Scientist: The target is FliS, a flagellar secretion chaperone from Pseudomonadota, and the binder is a nanobody, numbered sequentially along its chain.

Target sequence: MNSIARAAAYDDMATNSIVMGSSSHGLITLLFEELDNSLKAAEFFLDNQDLANTRKSVTKASRVLAGLQGSLDFDKGGELAVNLAELYRFCIKELIKVTSIADKEVVTGVRGLISPIHRAWNDMPETYKR

Starting nanobody: QVQLVESGGGLVQAGGSLRLSCGASGTGPVPLRMGWYRQASGKQRELVASISSEGDTNYADSVKGRFTISRDNAKNTVYLQMNSLKPEDTAVYYCKAFIVRRGQFGDYWGQGTQVTVSS

The two are predicted to dock like this:
């Protein structure tokens, strides 16, 4: 019995709080919501073969991911913050592919990676929300 | 199934050197980050060094200048060159990999290899 091949370590992030650098919990929550909205918009525009609006949506999603990356506190977050930064960078690289190849599965994959992190952020105990 | 297998541990005199290796299999894509942690008897496991798939490194202050982490993405292997070893470096050394695939991610650990530095 082990935790291999699961996001279980990131459920523990919600319990131990992801340190928000100088950003408040509310500001990071808005970034996650904007990210989710931008990714949903990209999926919608891909379904409608609207490449121009697809590019705008993934560009916005990439900018929001960079903002989330910039909000990480590496001193308090340690290796967890480093891993999240790597994950956000990976997501940005994936989304750049969509600007060249109209592939909805790439966007859906990024949503799958972000969803548990967003959930863990929202489930953070009230004592850590500021 | 993901497997991480460490090798290269052993007994060495203070001031000596060892090179640890950790081969990863079953990962699919190369791990986004690999690293080494250590746990001395009676202490908590601590980060020693880590390295991203693009070569960005992070070191514990206690090993900077003495240890060098590197990786070979083609062999899916991470290395730790440990120089100027001290008795305080005695610990079980664990390989860790951060892997992202198929809309999921997680950390994976090896079983560990003993490093003993005698005075």
């Amino acid at each position: 019995m082990n935790s291999i091949a699961r996001a279980a370590a990131y459920d523990d992030m919600a319990t131990n709080s992801i340190v928000m650098g100088s950003s408040s919990h509310g500001l990071i929550t808005l970034l996650f919501e904007e990210l989710d909205n931008s990714l949903k918009a990209a999926e919608f525009f891909l379904d409608n073969q609207d490449l121009a609006n697809t590019r705008k949506s993934v560009t916005k999603a990439s900018r929001v991911l960079a903002g989330l990356q910039g909000s990480l506190d590496f001193d308090k977050g340690g290796e967890l913050a480093v891993n999240l930064a790597e994950l956000y960078r990976f997501c940005i690289k994936e989304l750049i592919k969509v600007t060249s190849i109209a592939d909805k599965e790439v966007v859906t994959g990024v949503r799958g990676l972000i969803s548990p992190i967003h959930r863990a952020w929202n489930d953070m105990p009230e004592t850590y929300k500021r | 199934q993901v497997q991480l297998v460490e090798s290269g541990g052993g007994l060495v005199q203070a001031g000596g050197s060892l090179r640890l290796s950790c081969g990863a299999s079953g990962t699919g894509p190369v791990p986004l980050r690999m690293g080494w942690y250590r746990q001395a008897s009676g202490k908590q496991r601590e980060l020693v060094a880590s390295i991203s798939s693009e070569g960005d490194t992070n070191y514990a202050d206690s090993v900077k200048g003495r240890f060098t982490i590197s990786r070979d993405n083609a062999k899916n292997t991470v290395y730790l060159q440990m120089n100027s070893l001290k008795p305080e470096d005695t610990a079980v050394y664990y390989c860790k990999a951060f892997i992202v695939r198929r809309g999921q991610f997680g950390d994976y650990w090896g079983q560990g290899t003993q490093v003993t530095v005698s005075s």

What is the site like?

Colleague: It is a helical surface. Target Glu79, Glu86, Arg89 and Lys93 face the binder's CDR1 and CDR2 loops, while a hydrophobic patch of Leu87, Phe90, Leu113 and Ile117 lies mainly under CDR3. All structures and binding outcomes here are computed, with no experiment behind them.

Scientist: For the first trial, tell me what G103S does to affinity.

Colleague: Raises it, by prediction. In CDR3, Gly103 only grazes target Gly109, Gly112 and Leu113, whereas serine rests against Gly112. A small side chain plausibly fills the space a target glycine leaves open. This becomes the best design so far.

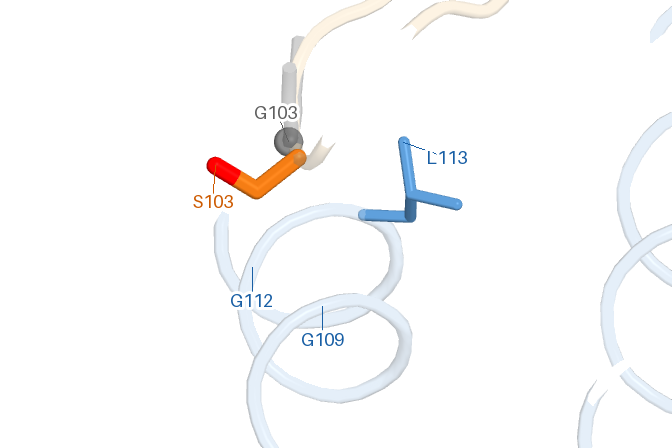
G103S near target Gly109, Gly112 and Leu113, with the old residue gray, the new one orange and the target blue. Here and below, any dashes link polar atoms that lie close in one sampled model; only those that persist from model to model count as bonds in the text.

Scientist: How would you describe the impact of P29I+D107N?

Colleague: Positive, the predictions say, so both carry forward. Position 29 in CDR1 makes no lasting contact either way. In CDR3, Asp107 brushes target Asn83, and asparagine also brushes Glu79; removing a negative charge there may help. The binder shifts: Val30 meets target Phe90, Arg33 gains a backbone hydrogen bond with Glu86, and Lys96 forms a salt bridge with Glu79. Binder Leu47 and Ser50 release Glu79, and Asp56 escapes Glu86's like charge. Neither replacement can take sole credit.

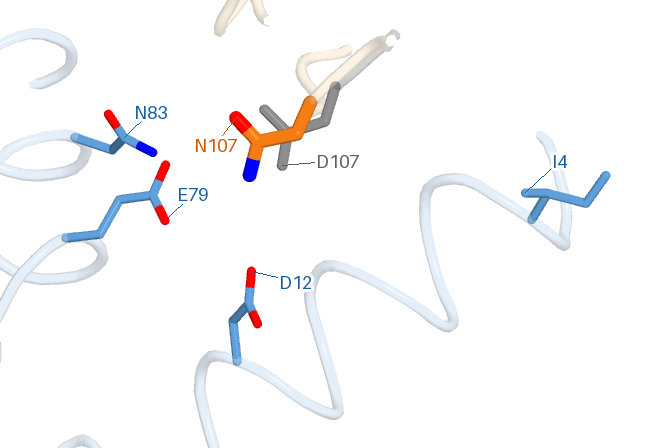
D107N with target Glu79 and Asn83.

Scientist: Is binding stronger or weaker with R33K+S52R?

Colleague: Much weaker, as modelled, with no reliable placement on the target. Arg33 in CDR1 lies against target Val82 and holds Glu86 through a salt bridge and that backbone bond. Lysine keeps the charge but lacks arginine's forked tip, while a bulky arginine may crowd CDR2, where Ser52 just skims Glu86.

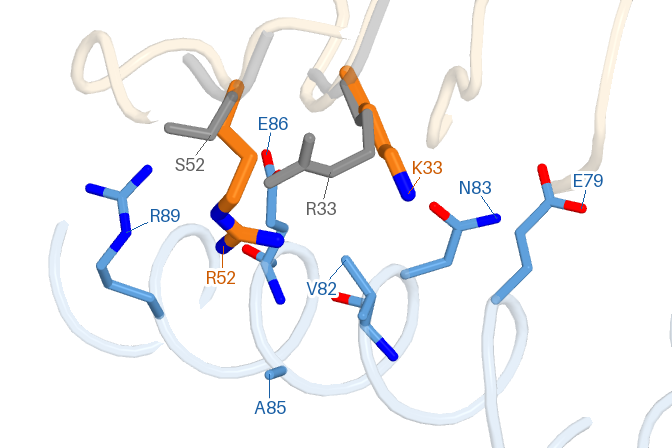
R33K+S52R overlaid on the earlier pose, near target Val82, Glu86 and Arg89.

Scientist: Is S52H+F98Q bad news for binding?

Colleague: Yes, very bad in the prediction, which finds no dependable pose. Phe98 in CDR3 sits against target Asn83 and Leu87, and polar glutamine is probably a poor partner for that leucine. Histidine's extra bulk at 52 could also contribute.

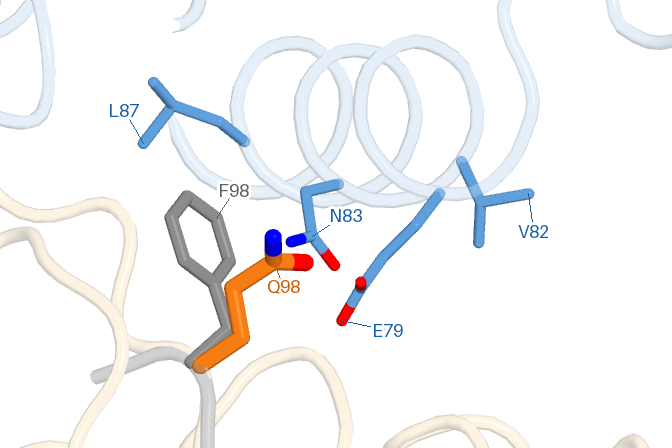
F98Q overlaid on the earlier pose, near target Asn83 and Leu87.

Scientist: What does N58I do to affinity?

Colleague: Lowers it sharply, by prediction. In the current pose, neither residue at this CDR2 position keeps hold of the target. Binder Arg33 loses its backbone bond with target Glu86, but the contacts don't reveal why.

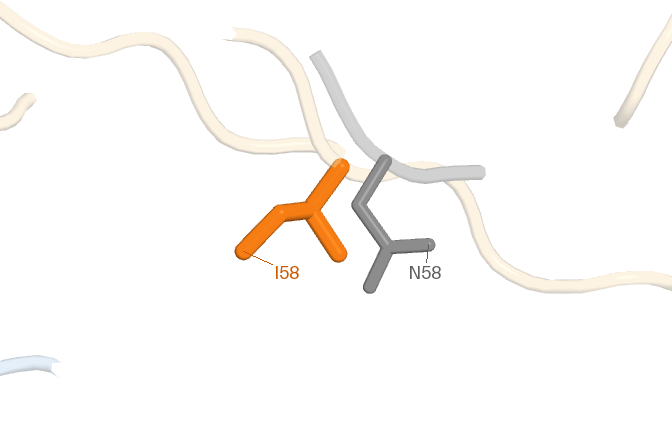
N58I, with no target residue close enough to draw.

Scientist: What is the impact of R102G+S103A?

Colleague: Negligible, as computed, so neither is kept. The pose moves, yet glycine at 102 in CDR3 grazes target Leu113 as arginine does, and alanine meets Gly112 as serine does. Apparently neither the long arginine nor the serine hydroxyl is essential.

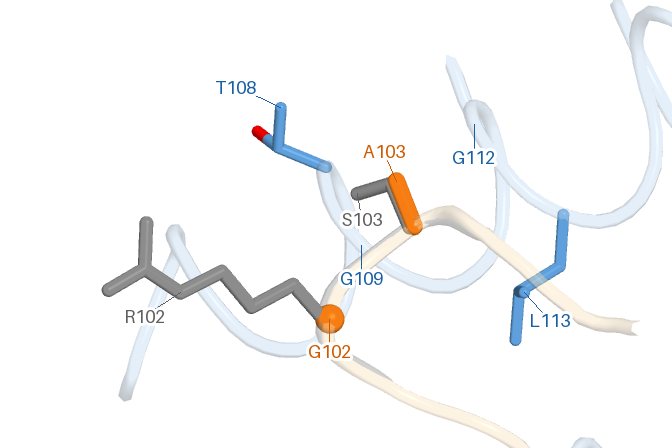
R102G+S103A beside target Gly109, Gly112 and Leu113.

Scientist: Stronger or weaker for L32Y+R33M?

Colleague: Far weaker in the prediction, with no credible docking. Leu32 in CDR1 nestles against target Glu86, Leu87 and Phe90, where tyrosine may be too large. Uncharged methionine also cannot replace Arg33's salt bridge with Glu86.

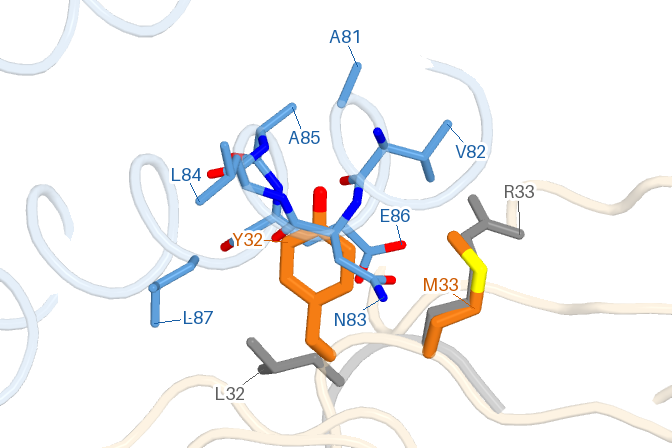
L32Y+R33M overlaid on the earlier pose, near target Val82, Glu86 and Leu87.

Scientist: Does R33Y+S53V hurt binding?

Colleague: Yes, badly, as modelled; the binder's position becomes uncertain. Tyrosine offers target Glu86 no positive charge, and valine lacks the hydroxyl with which Ser53, in CDR2, hydrogen-bonds to target Arg89. Either loss could be responsible.

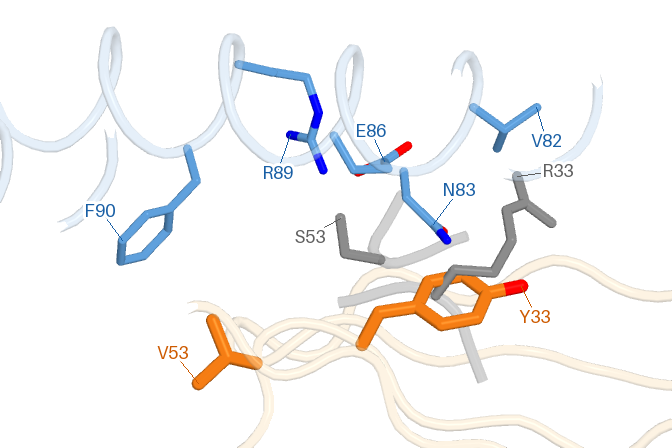
R33Y+S53V near target Val82, Glu86 and Arg89.

Scientist: Tell me what L32Q+V100L does to affinity.

Colleague: Cuts predicted affinity steeply, leaving no trustworthy pose. Leu32 and CDR3's Val100 both touch target Phe90, and Val100 also reaches Leu113. Glutamine brings polarity into this hydrophobic patch, while the longer leucine may overfill it.

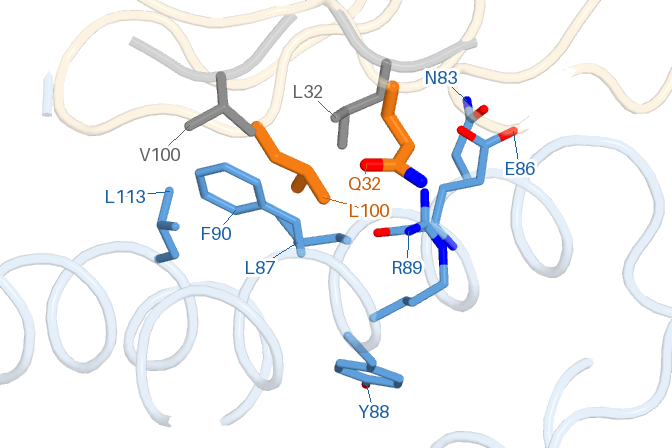
L32Q+V100L overlaid on the earlier pose, near target Leu87, Phe90 and Leu113.

Scientist: How would you describe the impact of R102M+F105I?

Colleague: Strongly negative, by prediction. Methionine at 102 grazes target Leu113 just as arginine does. Phe105 in CDR3, however, spans target Ala9, Leu87, Leu113 and Ile117, and isoleucine retains only Leu87. That lost coverage is the likelier cause, though the two are changed together.

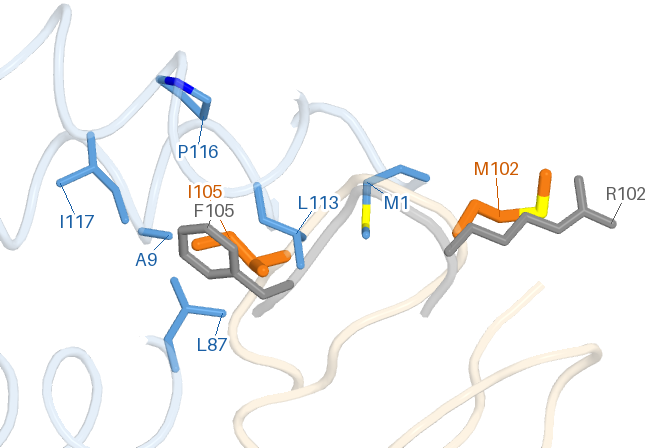
R102M+F105I with target Ala9, Leu87, Leu113 and Ile117.

Scientist: Is R101V stronger or weaker?

Colleague: Neither; predicted binding is about equal, and it isn't adopted. The pose shifts, but neither side chain at this CDR3 position stays in touch with the target, which may be why its charge matters little.

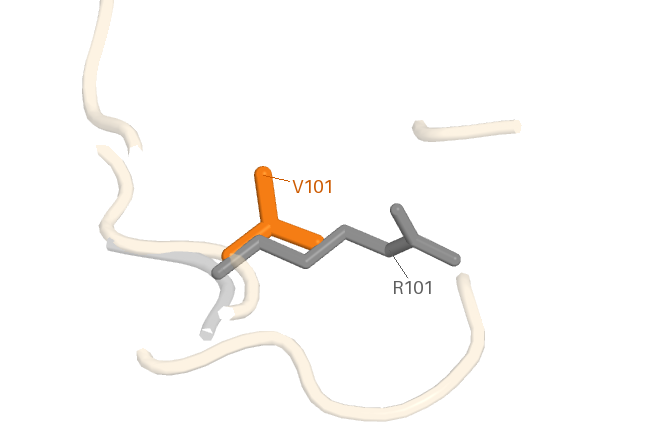
R101V, with no target residue within drawing range.

Scientist: Is S53K bad news?

Colleague: Yes, the computed loss is large, and no convincing pose emerges. Ser53's hydrogen bond to target Arg89 gives way to a long, positive side chain that would probably repel or crowd that arginine.

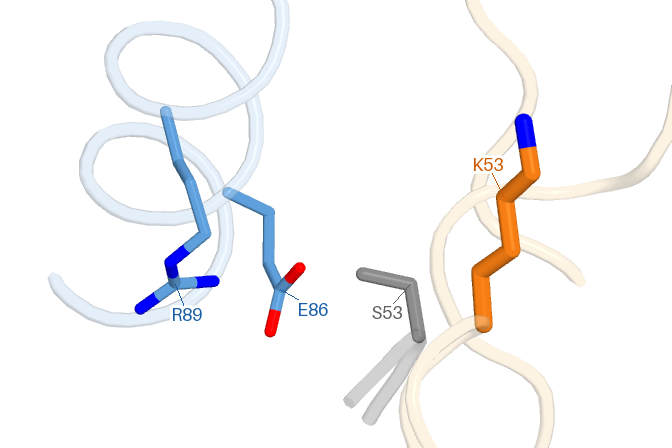
S53K beside target Glu86 and Arg89.

Scientist: What does S52V+F98Y do to affinity?

Colleague: Lowers it greatly, as modelled. Valine presses on target Glu86 more than serine does, while tyrosine keeps Asn83 but loses Leu87. The binder shifts, and its Arg33 lets go of both Val82 and Glu86. Modest additions of bulk may be enough to dislodge that arginine.

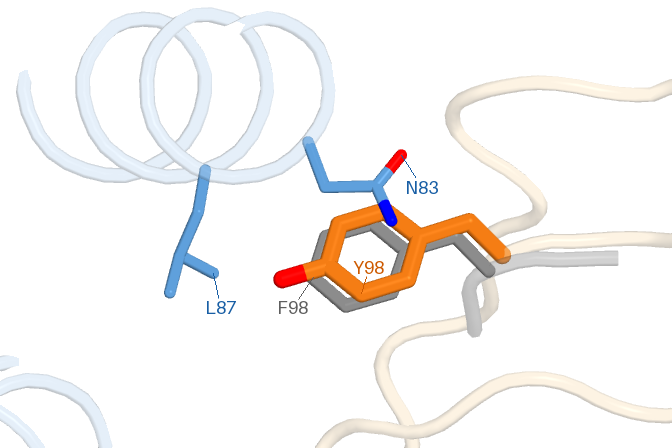
F98Y with target Asn83 and Leu87.

Scientist: And the impact of F98V?

Colleague: Heavily negative in the prediction, with no secure placement. This isolates Phe98: valine is hydrophobic too, but presumably too short to cover target Asn83 and Leu87 as the ring does.

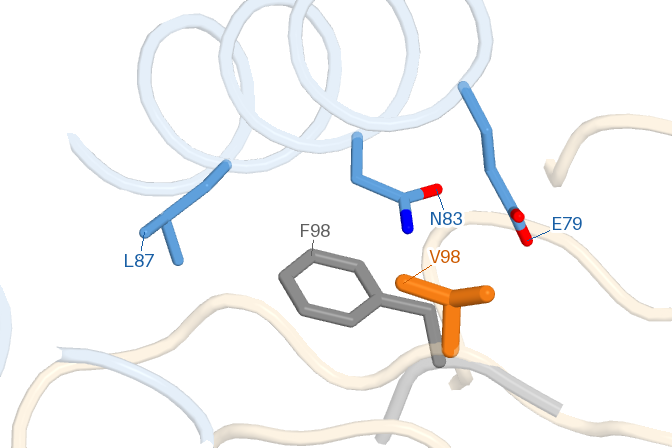
F98V overlaid on the earlier pose, near target Asn83 and Leu87.

Scientist: Stronger or weaker with K96Y?

Colleague: Much weaker, by prediction, and the pose is unresolved. Lys96, at the base of CDR3, forms a salt bridge with target Glu79. Tyrosine removes the charge and adds a rigid ring, and either could upset the fit.

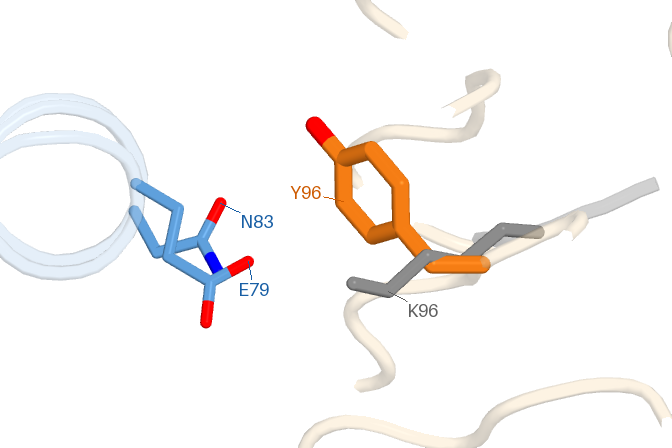
K96Y near target Glu79 and Asn83.

Scientist: Is N58I+Q104R bad news for binding?

Colleague: No, it's good news in the prediction, and becomes the best design so far. Ile58 still has no lasting contact, and arginine at 104 in CDR3 skims target Leu113 just as glutamine does. Elsewhere, binder Arg33 gains packing against target Glu86 as Leu32 loses it, and framework Tyr37 hydrogen-bonds to Glu79. Since N58I alone fares poorly, Arg104 seems to make the difference in this pairing, though its own contacts don't explain how.

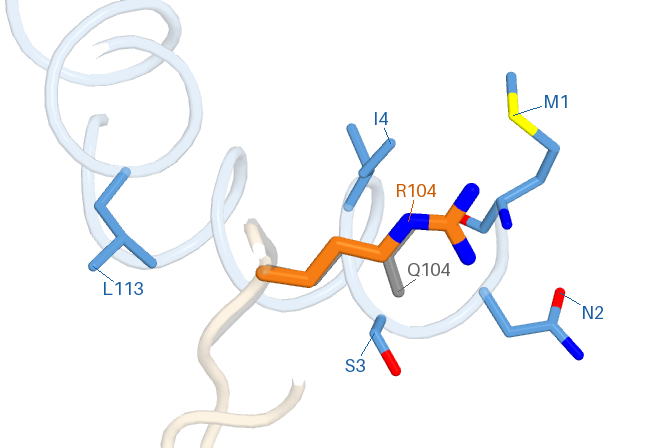
Q104R with target Leu113 and the stretch from Met1 to Ile4.

Scientist: Tell me what L32Y+S103K does to affinity.

Colleague: Lowers it drastically, as computed, with no believable pose. Leu32 fits against target Leu87 and Phe90, and Ser103 now lies against both Gly109 and Gly112. Each replacement puts a larger side chain into a probably snug space.

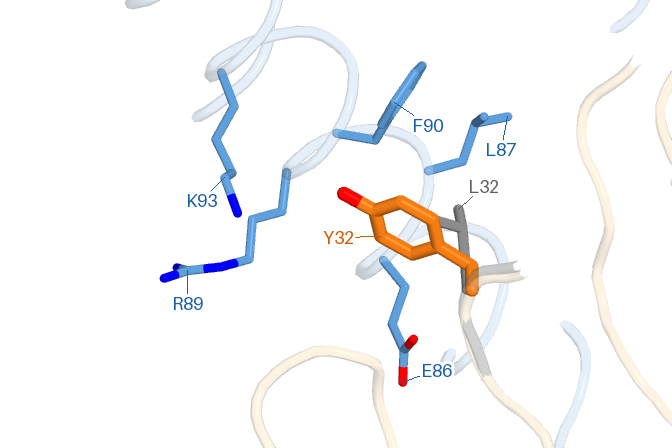
L32Y overlaid on the earlier pose, near target Leu87 and Phe90.

Scientist: Which design is best overall?

Colleague: The one combining P29I+N58I+G103S+Q104R+D107N. It is predicted to bind far better than the start, with a confidently modelled interface.

Final nanobody: QVQLVESGGGLVQAGGSLRLSCGASGTGIVPLRMGWYRQASGKQRELVASISSEGDTIYADSVKGRFTISRDNAKNTVYLQMNSLKPEDTAVYYCKAFIVRRSRFGNYWGQGTQVTVSS

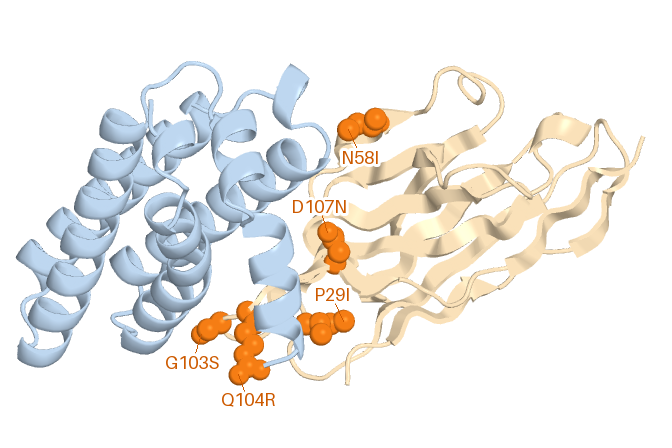
The final complex, with the target pale blue, the binder pale orange and side chains that differ from the start as orange spheres.

Scientist: So what does this target want from a binder?

Colleague: The predictions favor well-fitted hydrophobic side chains bordered by complementary charges. Binder Val30, Leu32 and Val100 cover target Phe90, Phe98 covers Asn83 and Leu87, and Phe105 spans Leu87, Leu113, Pro116 and Ile117. Around them, binder Arg33 pairs with target Glu86, Lys96 and Tyr37 with Glu79, and Glu54 with Arg89 and Lys93, while neutral Asn107 hydrogen-bonds to Tyr10. A small serine or alanine suits binder position 103, opposite the target's glycines, and positions 101 and 102 appear tolerant.

The clearest things to avoid, from single replacements, are shrinking Phe98, giving up Lys96, putting lysine at 53 next to target Arg89, and using Ile58 without Arg104. Paired replacements also argue, less directly, against changing Leu32, Arg33, Val100 or Phe105, or enlarging Ser52.